An aspartate at the end of a helix marks this site on a DUF982 domain-containing protein from Rhizobiaceae. Both chains of the starting antibody Fv hydrogen-bond to it. All structures and outcomes here are computed, and none is measured in an assay.

Target sequence: MRNTSWEKPVHVTFGHLGTEYVKSPFEALALLTDRWPDMRGPEFVRARSACRAALDGRKSPEEARQQFEQAVSEARLYTH

Starting Fv, numbered sequentially along each chain: VH: QVQLVQSGAEVKKPGASVKVSCKAFGYTSTLYLLHWVRQAPGQGLEWVGWITIDQDYKRYAQKFQGRVTMTRDTSISTAYMELSRLRSDDTAVYYCARIDMETPHRRFDYWGQGTMVTVSS VL: DIQMTQSPSSVSASVGDRVTIACQASQSISDWLNWYQQRPGKAPQLLIYKASTLQSGVPSRFSGSGSGTDFTLTINSLQPEDFATYYCQQAVSSPPTFGGGTKLEIK

Predicted structure:
């Protein structure tokens, strides 16, 4: 498993539960598994696939980061 | 053949702490969330939190924030749950259970045998 | 948090009977509903996930149905080994939450 930290972490806000500072494909995959509010969106599906691929060394960490950002936007898990 | 084996029963006084272990056997992947779920005698199931074994990544239920600490020892594939400032309503069987991270199907597919923690004066 | 309500809290039935257990969510959970069986003194075991998919090794007399807020677990032709407490659990959001359980007693 290749879990390379992102130089630019992704900020994810889960309502009143606060903001998560997501630093790697592994952490992103854990949150996509644990607490994603809609597991059917196309960006959710792409983000899971990209994070798994990055952990396998098949995609770059930055590709996974960009896909995860799109899933965060799709789920509206951001601060203003 | 994935198996989760937990430490033995504990009897504690109010105000003390307890640390329960959960060791994973026969697992070929580290991509899972190891959850802790408790069950008071004659009651239902209550979620405590989760930890990953390969990385130090974890989440606690709001009810247990400040009293629970989850740790792991990756070299022996073991996770720990420590609960401090025990009170009588912490008496329960504590289970570890896993959720697979390789599929989106959030389900507790494997459970440890449970660890009875009794808090009595 | 999503509240899960099970009914009945207990039921008595005879071997061979058909038993239905209900589970209701406080908001839509689509089909992200799991069922567990807990025999006395044992850990829960997964029976059904995603409302209707049987876990490997689970007898075909168990079935699940429902979507949205209302779900059922059905046991056709009840067997003595089905004496247990059954729990539903929503898998749509964190924290995972469980129903209060239904105790099945065999006459």
């Amino acid at each position: 498993m290749r879990n390379t930290s992102w130089e630019k972490p992704v900020h994810v806000t889960f309502g009143h539960l606060g903001t998560e500072y997501v630093k790697s494909p592994f952490e992103a995959l854990a949150l996509l598994t644990d607490r994603w509010p809609d597991m059917r969106g196309p960006e959710f599906v792409r983000a899971r696939s990209a994070c798994r691929a990055a952990l396998d060394g098949r995609k770059s960490p930055e590709e996974a980061r960009q896909q995860f950002e799109q899933a965060v936007s799709e789920a509206r898990l951001y601060t203003h | 053949q994935v198996q989760l084996v937990q430490s033995g029963a504990e009897v504690k006084k109010p105000g003390a702490s307890v640390k329960v272990s959960c060791k994973a056997f026969g697992y070929t992947s580290t991509l899972y969330l190891l959850h802790w779920v408790r069950q008071a005698p004659g009651q239902g199931l209550e979620w405590v939190g989760w930890i990953t074994i390969d990385q130090d990544y974890k989440r606690y239920a709001q009810k247990f924030q400040g009293r629970v600490t989850m740790t792991r020892d990756t070299s022996i594939s073991t996770a720990y749950m420590e609960l401090s400032r025990l009170r009588s309503d912490d008496t329960a069987v504590y289970y570890c259970a896993r959720i697979d991270m390789e599929t989106p199907h959030r389900r507790f597919d494997y459970w440890g045998q449970g660890t009875m923690v009794t808090v009595s004066s | 948090d999503i509240q899960m309500t099970q009914s009945p809290s207990s039921v008595s039935a005879s071997v061979g009977d058909r038993v239905t257990i209900a589970c209701q969510a406080s908001q839509s959970i689509s089909d992200w509903l799991n069922w567990y069986q807990q025999r006395p003194g044992k850990a829960p075991q997964l029976l059904i996930y995603k409302a209707s998919t049987l876990q490997s090794g689970v007898p075909s007399r168990f079935s699940g149905s429902g979507s949205g807020t209302d779900f059922t677990l059905t046991i056709n032709s009840l067997q003595p080994e089905d004496f247990a407490t059954y729990y539903c659990q929503q898998a749509v959001s964190s924290p995972p939450t469980f129903g209060g359980g239904t105790k099945l007693e065999i006459k």

Antibody residues are labelled heavy or light. The aspartate, target D34, pairs with heavy W50 and light S94. Along the same helix, target F26, L29 and A30 offer the heavy chain a nonpolar surface, while target R35, R40, R48 and R52 bring positive charge nearby.

Trial 1 makes the substitutions heavy I99V/light A91R in the starting design, the first parent. The isoleucine only grazes target T33, and the alanine target M39. Computed binding goes down sharply, and the variant has no reliable placement. An arginine may be too long for the alanine's space, though the two substitutions are not separated.

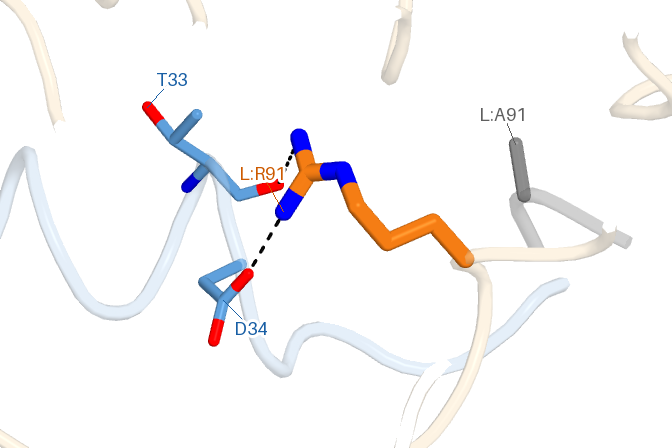
Light A91R near target T33 and D34, with the old side chain gray, the new one orange and target residues blue. The close-ups each come from a single predicted structure, whose polar contacts are dashed; the text goes by what most predictions agree on, which may be fewer bonds.

Trial 2, heavy T52L, replaces a CDR-H2 threonine that rests against target F26. The variant ranks far lower. Its contacts are uncertain, but the space beside the ring probably suits a compact side chain, so that extra nonpolar surface brings crowding.

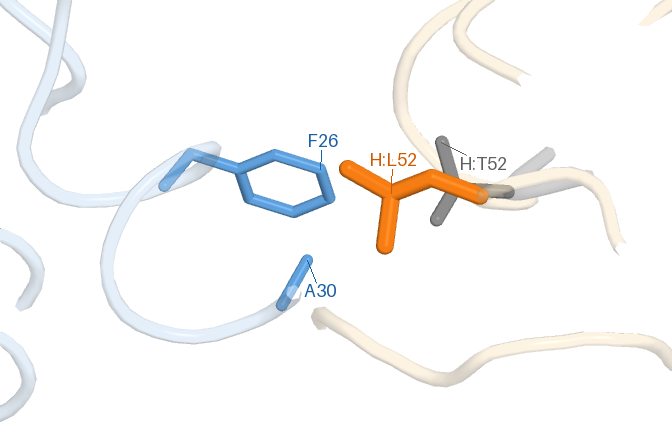
Heavy T52L, laid onto the parent's pose, with target F26 and A30.

In trial 3, light V92F/S93K alters CDR-L3, where the valine brushes target W36 and P37 and the serine brushes target D34. The calculation strongly disfavors the pair. Such faint contacts do not explain the loss, although added bulk or positive charge could contribute.

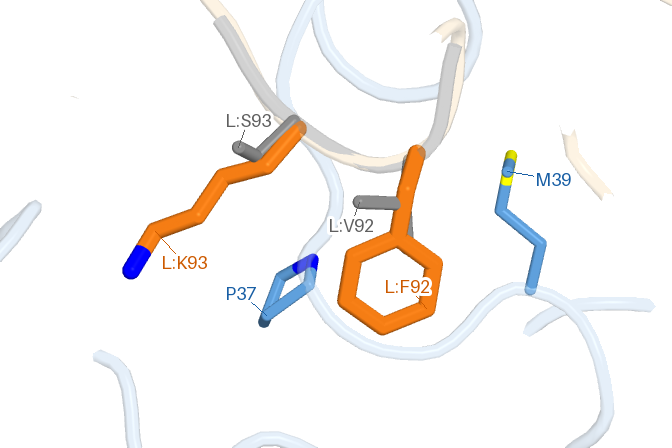
Light V92F/S93K on the parent's pose, beside target P37 and M39.

Trial 4 introduces light S30Q at a CDR-L1 serine with no lasting target contact. Computed binding goes up. The glutamine hydrogen-bonds to target R40, apparently spanning a gap that serine cannot, and this variant becomes the parent.

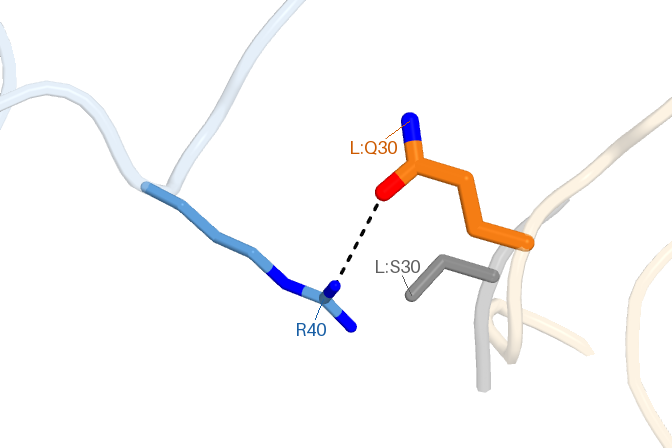
Light S30Q and target R40.

Trial 5 makes the same exchange elsewhere, light S94Q, at a serine lying against target D34 and R35. The modelled interface deteriorates badly. No dependable geometry emerges, but a side chain already in contact plausibly has little room to grow.

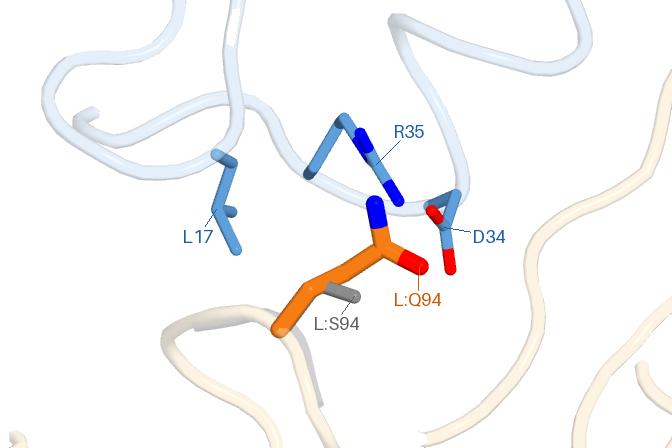
Light S94Q overlaid on the parent's pose, with target L17, D34 and R35.

Trial 6, heavy D54Y/Q55R, changes CDR-H2 neighbors that touch target M1 and F26, respectively. The variant is predicted to bind much more weakly. The loop becomes both bulkier and more positive, and this trial cannot say which matters.

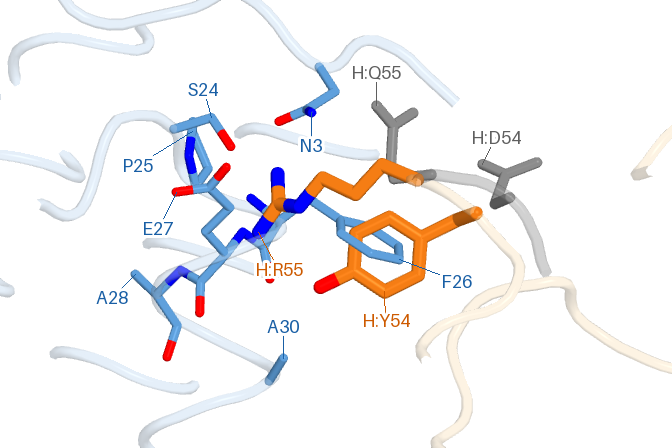
Heavy D54Y/Q55R on the parent's pose, among target N3, S24, P25, F26, E27, A28 and A30.

Trial 7 reverses a charge in CDR-H3 with heavy E102R. The glutamate is linked to target R52 by a backbone hydrogen bond. Computed binding goes down steeply. Repulsion is a likely cause, since the new arginine would lie near target R48 and R52.

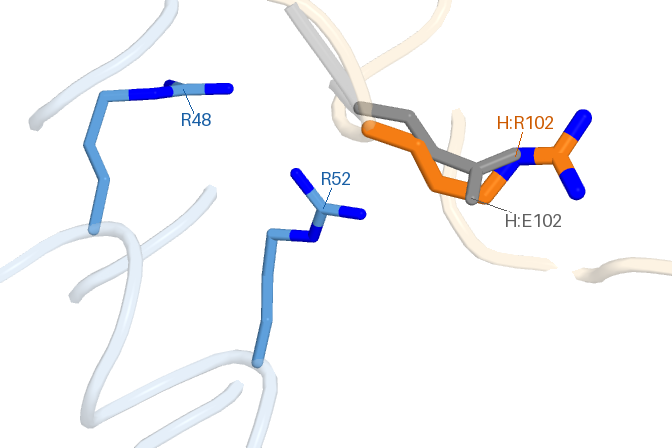
Heavy E102R superimposed on the parent's pose, with target R48 and R52.

Trial 8 combines heavy Q55H/T103Y. The glutamine leans on target F26, and the threonine has a backbone hydrogen bond with target R48. This pair ranks far below the parent and cannot be placed with confidence. Either new ring might disturb the fit of its loop.

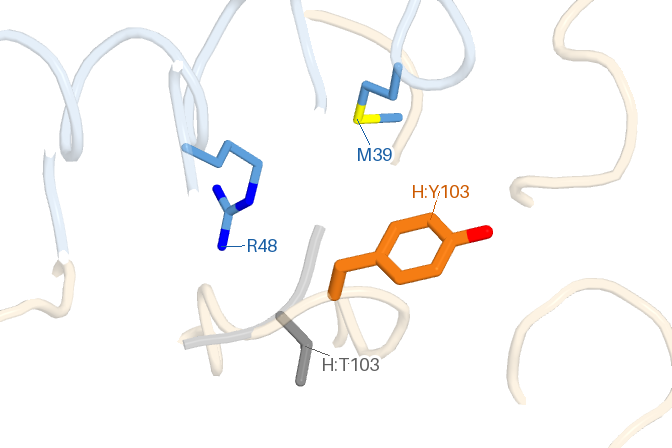
Heavy T103Y on the parent's pose, near target M39 and R48.

Trial 9 is heavy R59E/light S94T. The arginine forms a salt bridge with target E20 while lying against the like-charged target R35, and the serine contacts target D34 and R35. The variant is heavily disfavored by the calculation. Glutamate might suit R35 but would face another acid in E20, and the threonine's extra methyl group may carry its own cost.

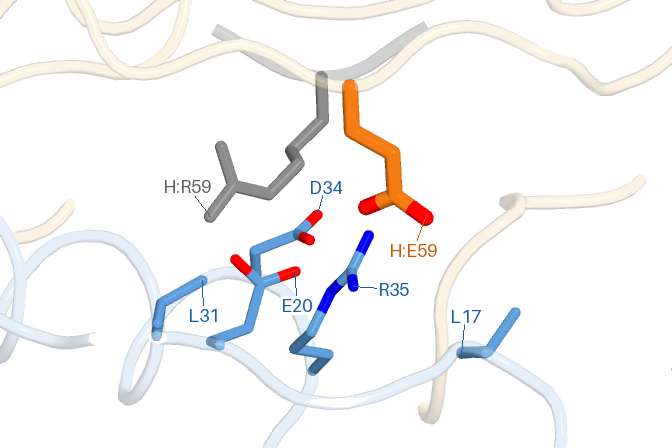
Heavy R59E on the parent's pose, with target L17, E20, L31, D34 and R35.

In trial 10, heavy W50T/P104Y replaces the tryptophan that hydrogen-bonds to target D34 and a proline seated against target F44 and R48. The modelled interface deteriorates severely. Threonine probably cannot reach as the indole does, and losing proline may loosen CDR-H3, so either could be responsible.

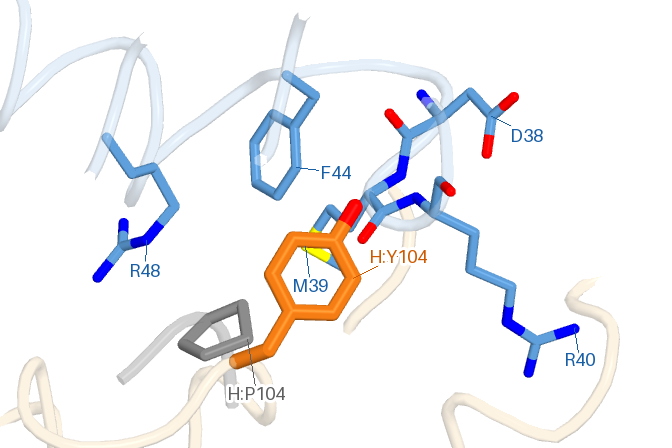
Heavy P104Y laid onto the parent's pose, with target D38, M39, R40, F44 and R48.

Trial 11, light S94D, returns to the serine beside target D34 and R35. Computed binding goes down by a wide margin. Repulsion from D34 may outweigh attraction to R35, but since neutral glutamine also fares poorly, limited room is the simpler shared explanation.

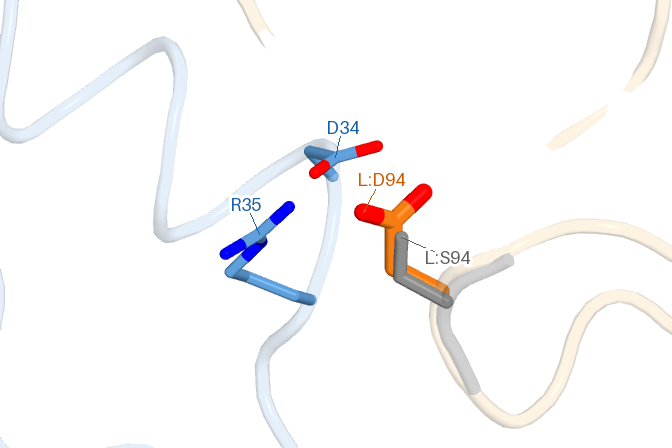
Light S94D on the parent's pose, next to target D34 and R35.

Trial 12 makes heavy E102D/R106G. The glutamate has its backbone link to target R52, while the arginine hydrogen-bonds to the backbone of target T33 and W36 and lies against target T33, R35 and M39. The variant is predicted to bind far more weakly. Glycine cannot supply the arginine's side-chain contacts, which is a plausible cause, though the shorter acid may also matter.

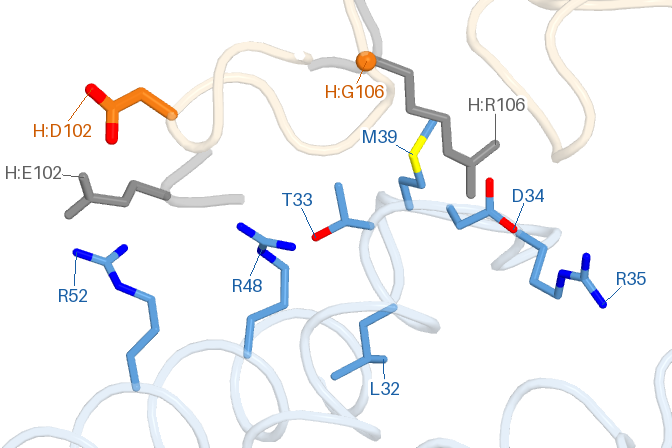
Heavy E102D/R106G on the parent's pose, with target L32, T33, D34, R35, M39, R48 and R52.

Trial 13, heavy R59K, keeps the charge of the residue that bridges to target E20 and touches target R35. It ranks much lower. Charge alone thus seems insufficient, and the reach and flat, hydrogen-bonding head of arginine may be what fits here.

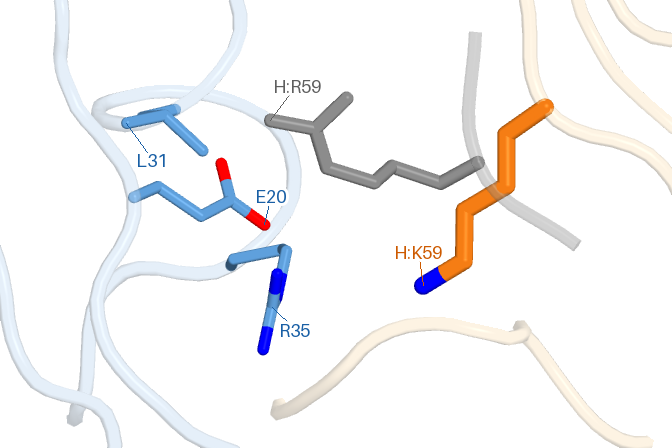
Heavy R59K with target E20, L31 and R35.

Trial 14 applies light Q30Y to the glutamine that hydrogen-bonds to target R40. The calculation disfavors it strongly and finds no convincing bound arrangement. Serine is accommodated here without that bond, so the bulky ring probably imposes a penalty of its own.

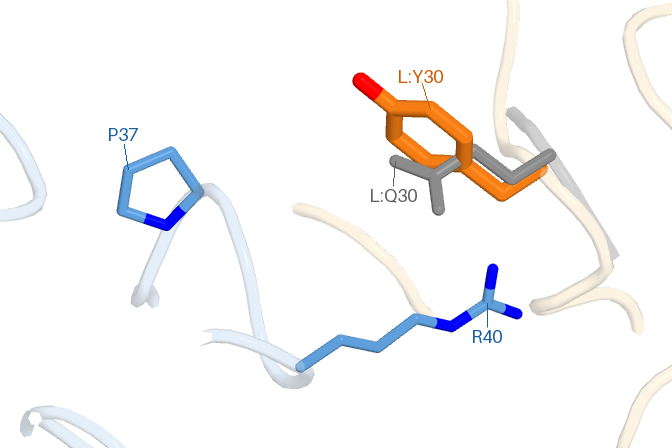
Light Q30Y overlaid on the parent's pose, near target P37 and R40.

Trial 15 pairs heavy D54Y/light V92Y. The aspartate contacts target M1, and the valine just skims target W36. The variant is predicted to bind more tightly and becomes the parent. Heavy Y54 spreads across target M1, N3 and F26, whereas light Y92 only grazes target P37. Heavy Q55 gains a hydrogen bond to target E27, but light Q30 loses its bond to target R40, and heavy L33 and light S94 no longer press against target T33 and D34, respectively. The broader contact of heavy Y54 may explain the gain, though neither substitution is isolated. Its presence here suggests that the difficulty in trial 6 involves heavy Q55R.

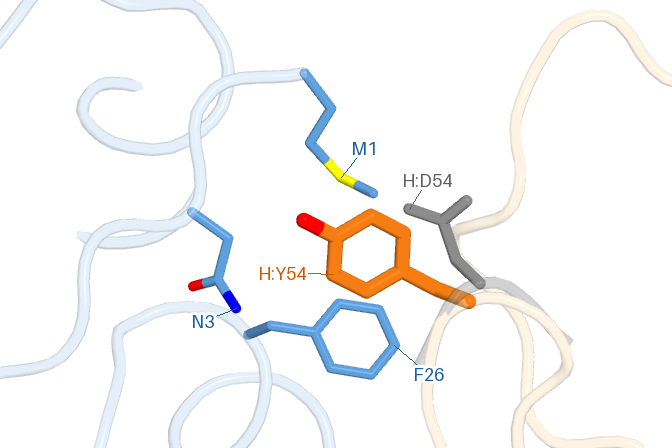
Heavy D54Y with target M1, N3 and F26.

Trial 16 introduces heavy M101F/R106V. The methionine lies along target F26, L29, A30 and T33, with a backbone hydrogen bond to target R48. The arginine bonds to the backbone of target T33 and W36 and touches target R35 and M39. Computed binding goes down greatly. A rigid ring may follow the helix less well than flexible methionine, and valine has no side-chain hydrogen-bond donor, but their shares in the loss are unknown.

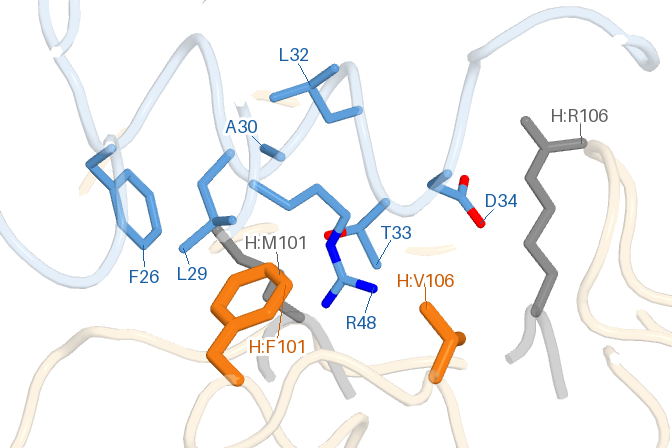
Heavy M101F/R106V with target F26, L29, A30, L32, T33, D34 and R48.

The best design is that of trial 15, carrying heavy D54Y and light S30Q/V92Y. It ranks far higher than the start, and its interface is predicted with confidence.

Final sequence: VH: QVQLVQSGAEVKKPGASVKVSCKAFGYTSTLYLLHWVRQAPGQGLEWVGWITIYQDYKRYAQKFQGRVTMTRDTSISTAYMELSRLRSDDTAVYYCARIDMETPHRRFDYWGQGTMVTVSS VL: DIQMTQSPSSVSASVGDRVTIACQASQSIQDWLNWYQQRPGKAPQLLIYKASTLQSGVPSRFSGSGSGTDFTLTINSLQPEDFATYYCQQAYSSPPTFGGGTKLEIK

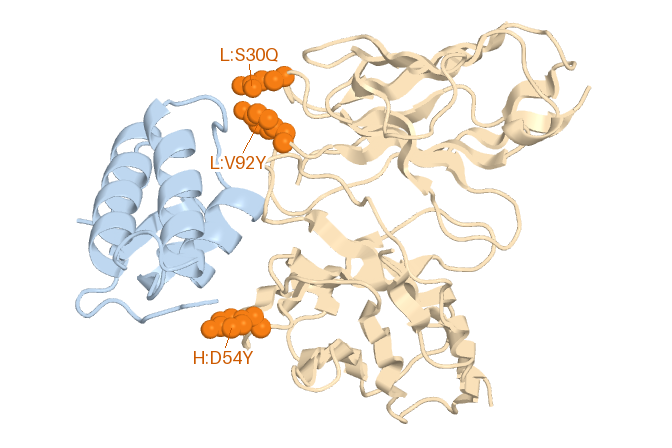
The whole final complex, with the target pale blue, the binder pale orange and side chains that differ from the start as orange spheres.

The predictions favor a binder that fits closely around the target helix from F26 to D34. Around target F26, that means compact heavy T52, nonpolar heavy L31 and M101, aromatic heavy Y54, and an amide at heavy Q55 that reaches target N3 and E27. Heavy L33 and Y57 cover the helix further along, and the indole of heavy W50 bonds to target D34. Several of these preferences rest only on modelled contacts or paired substitutions.

Around the helix, the calculation favors arginine at heavy 59 for target E20, arginine at heavy 106 for the target backbone, and a small serine at light 94 beside target R35. Acids face the basic rim, with heavy E102 bridging to target R52 and light D31 to target R40 in the final model. Glutamine is the best residue tried at light 30, although its hydrogen bond does not persist. The predictions argue against larger side chains at heavy 52 and light 94, tyrosine at light 30, positive charge at heavy 102, and even lysine in place of heavy R59.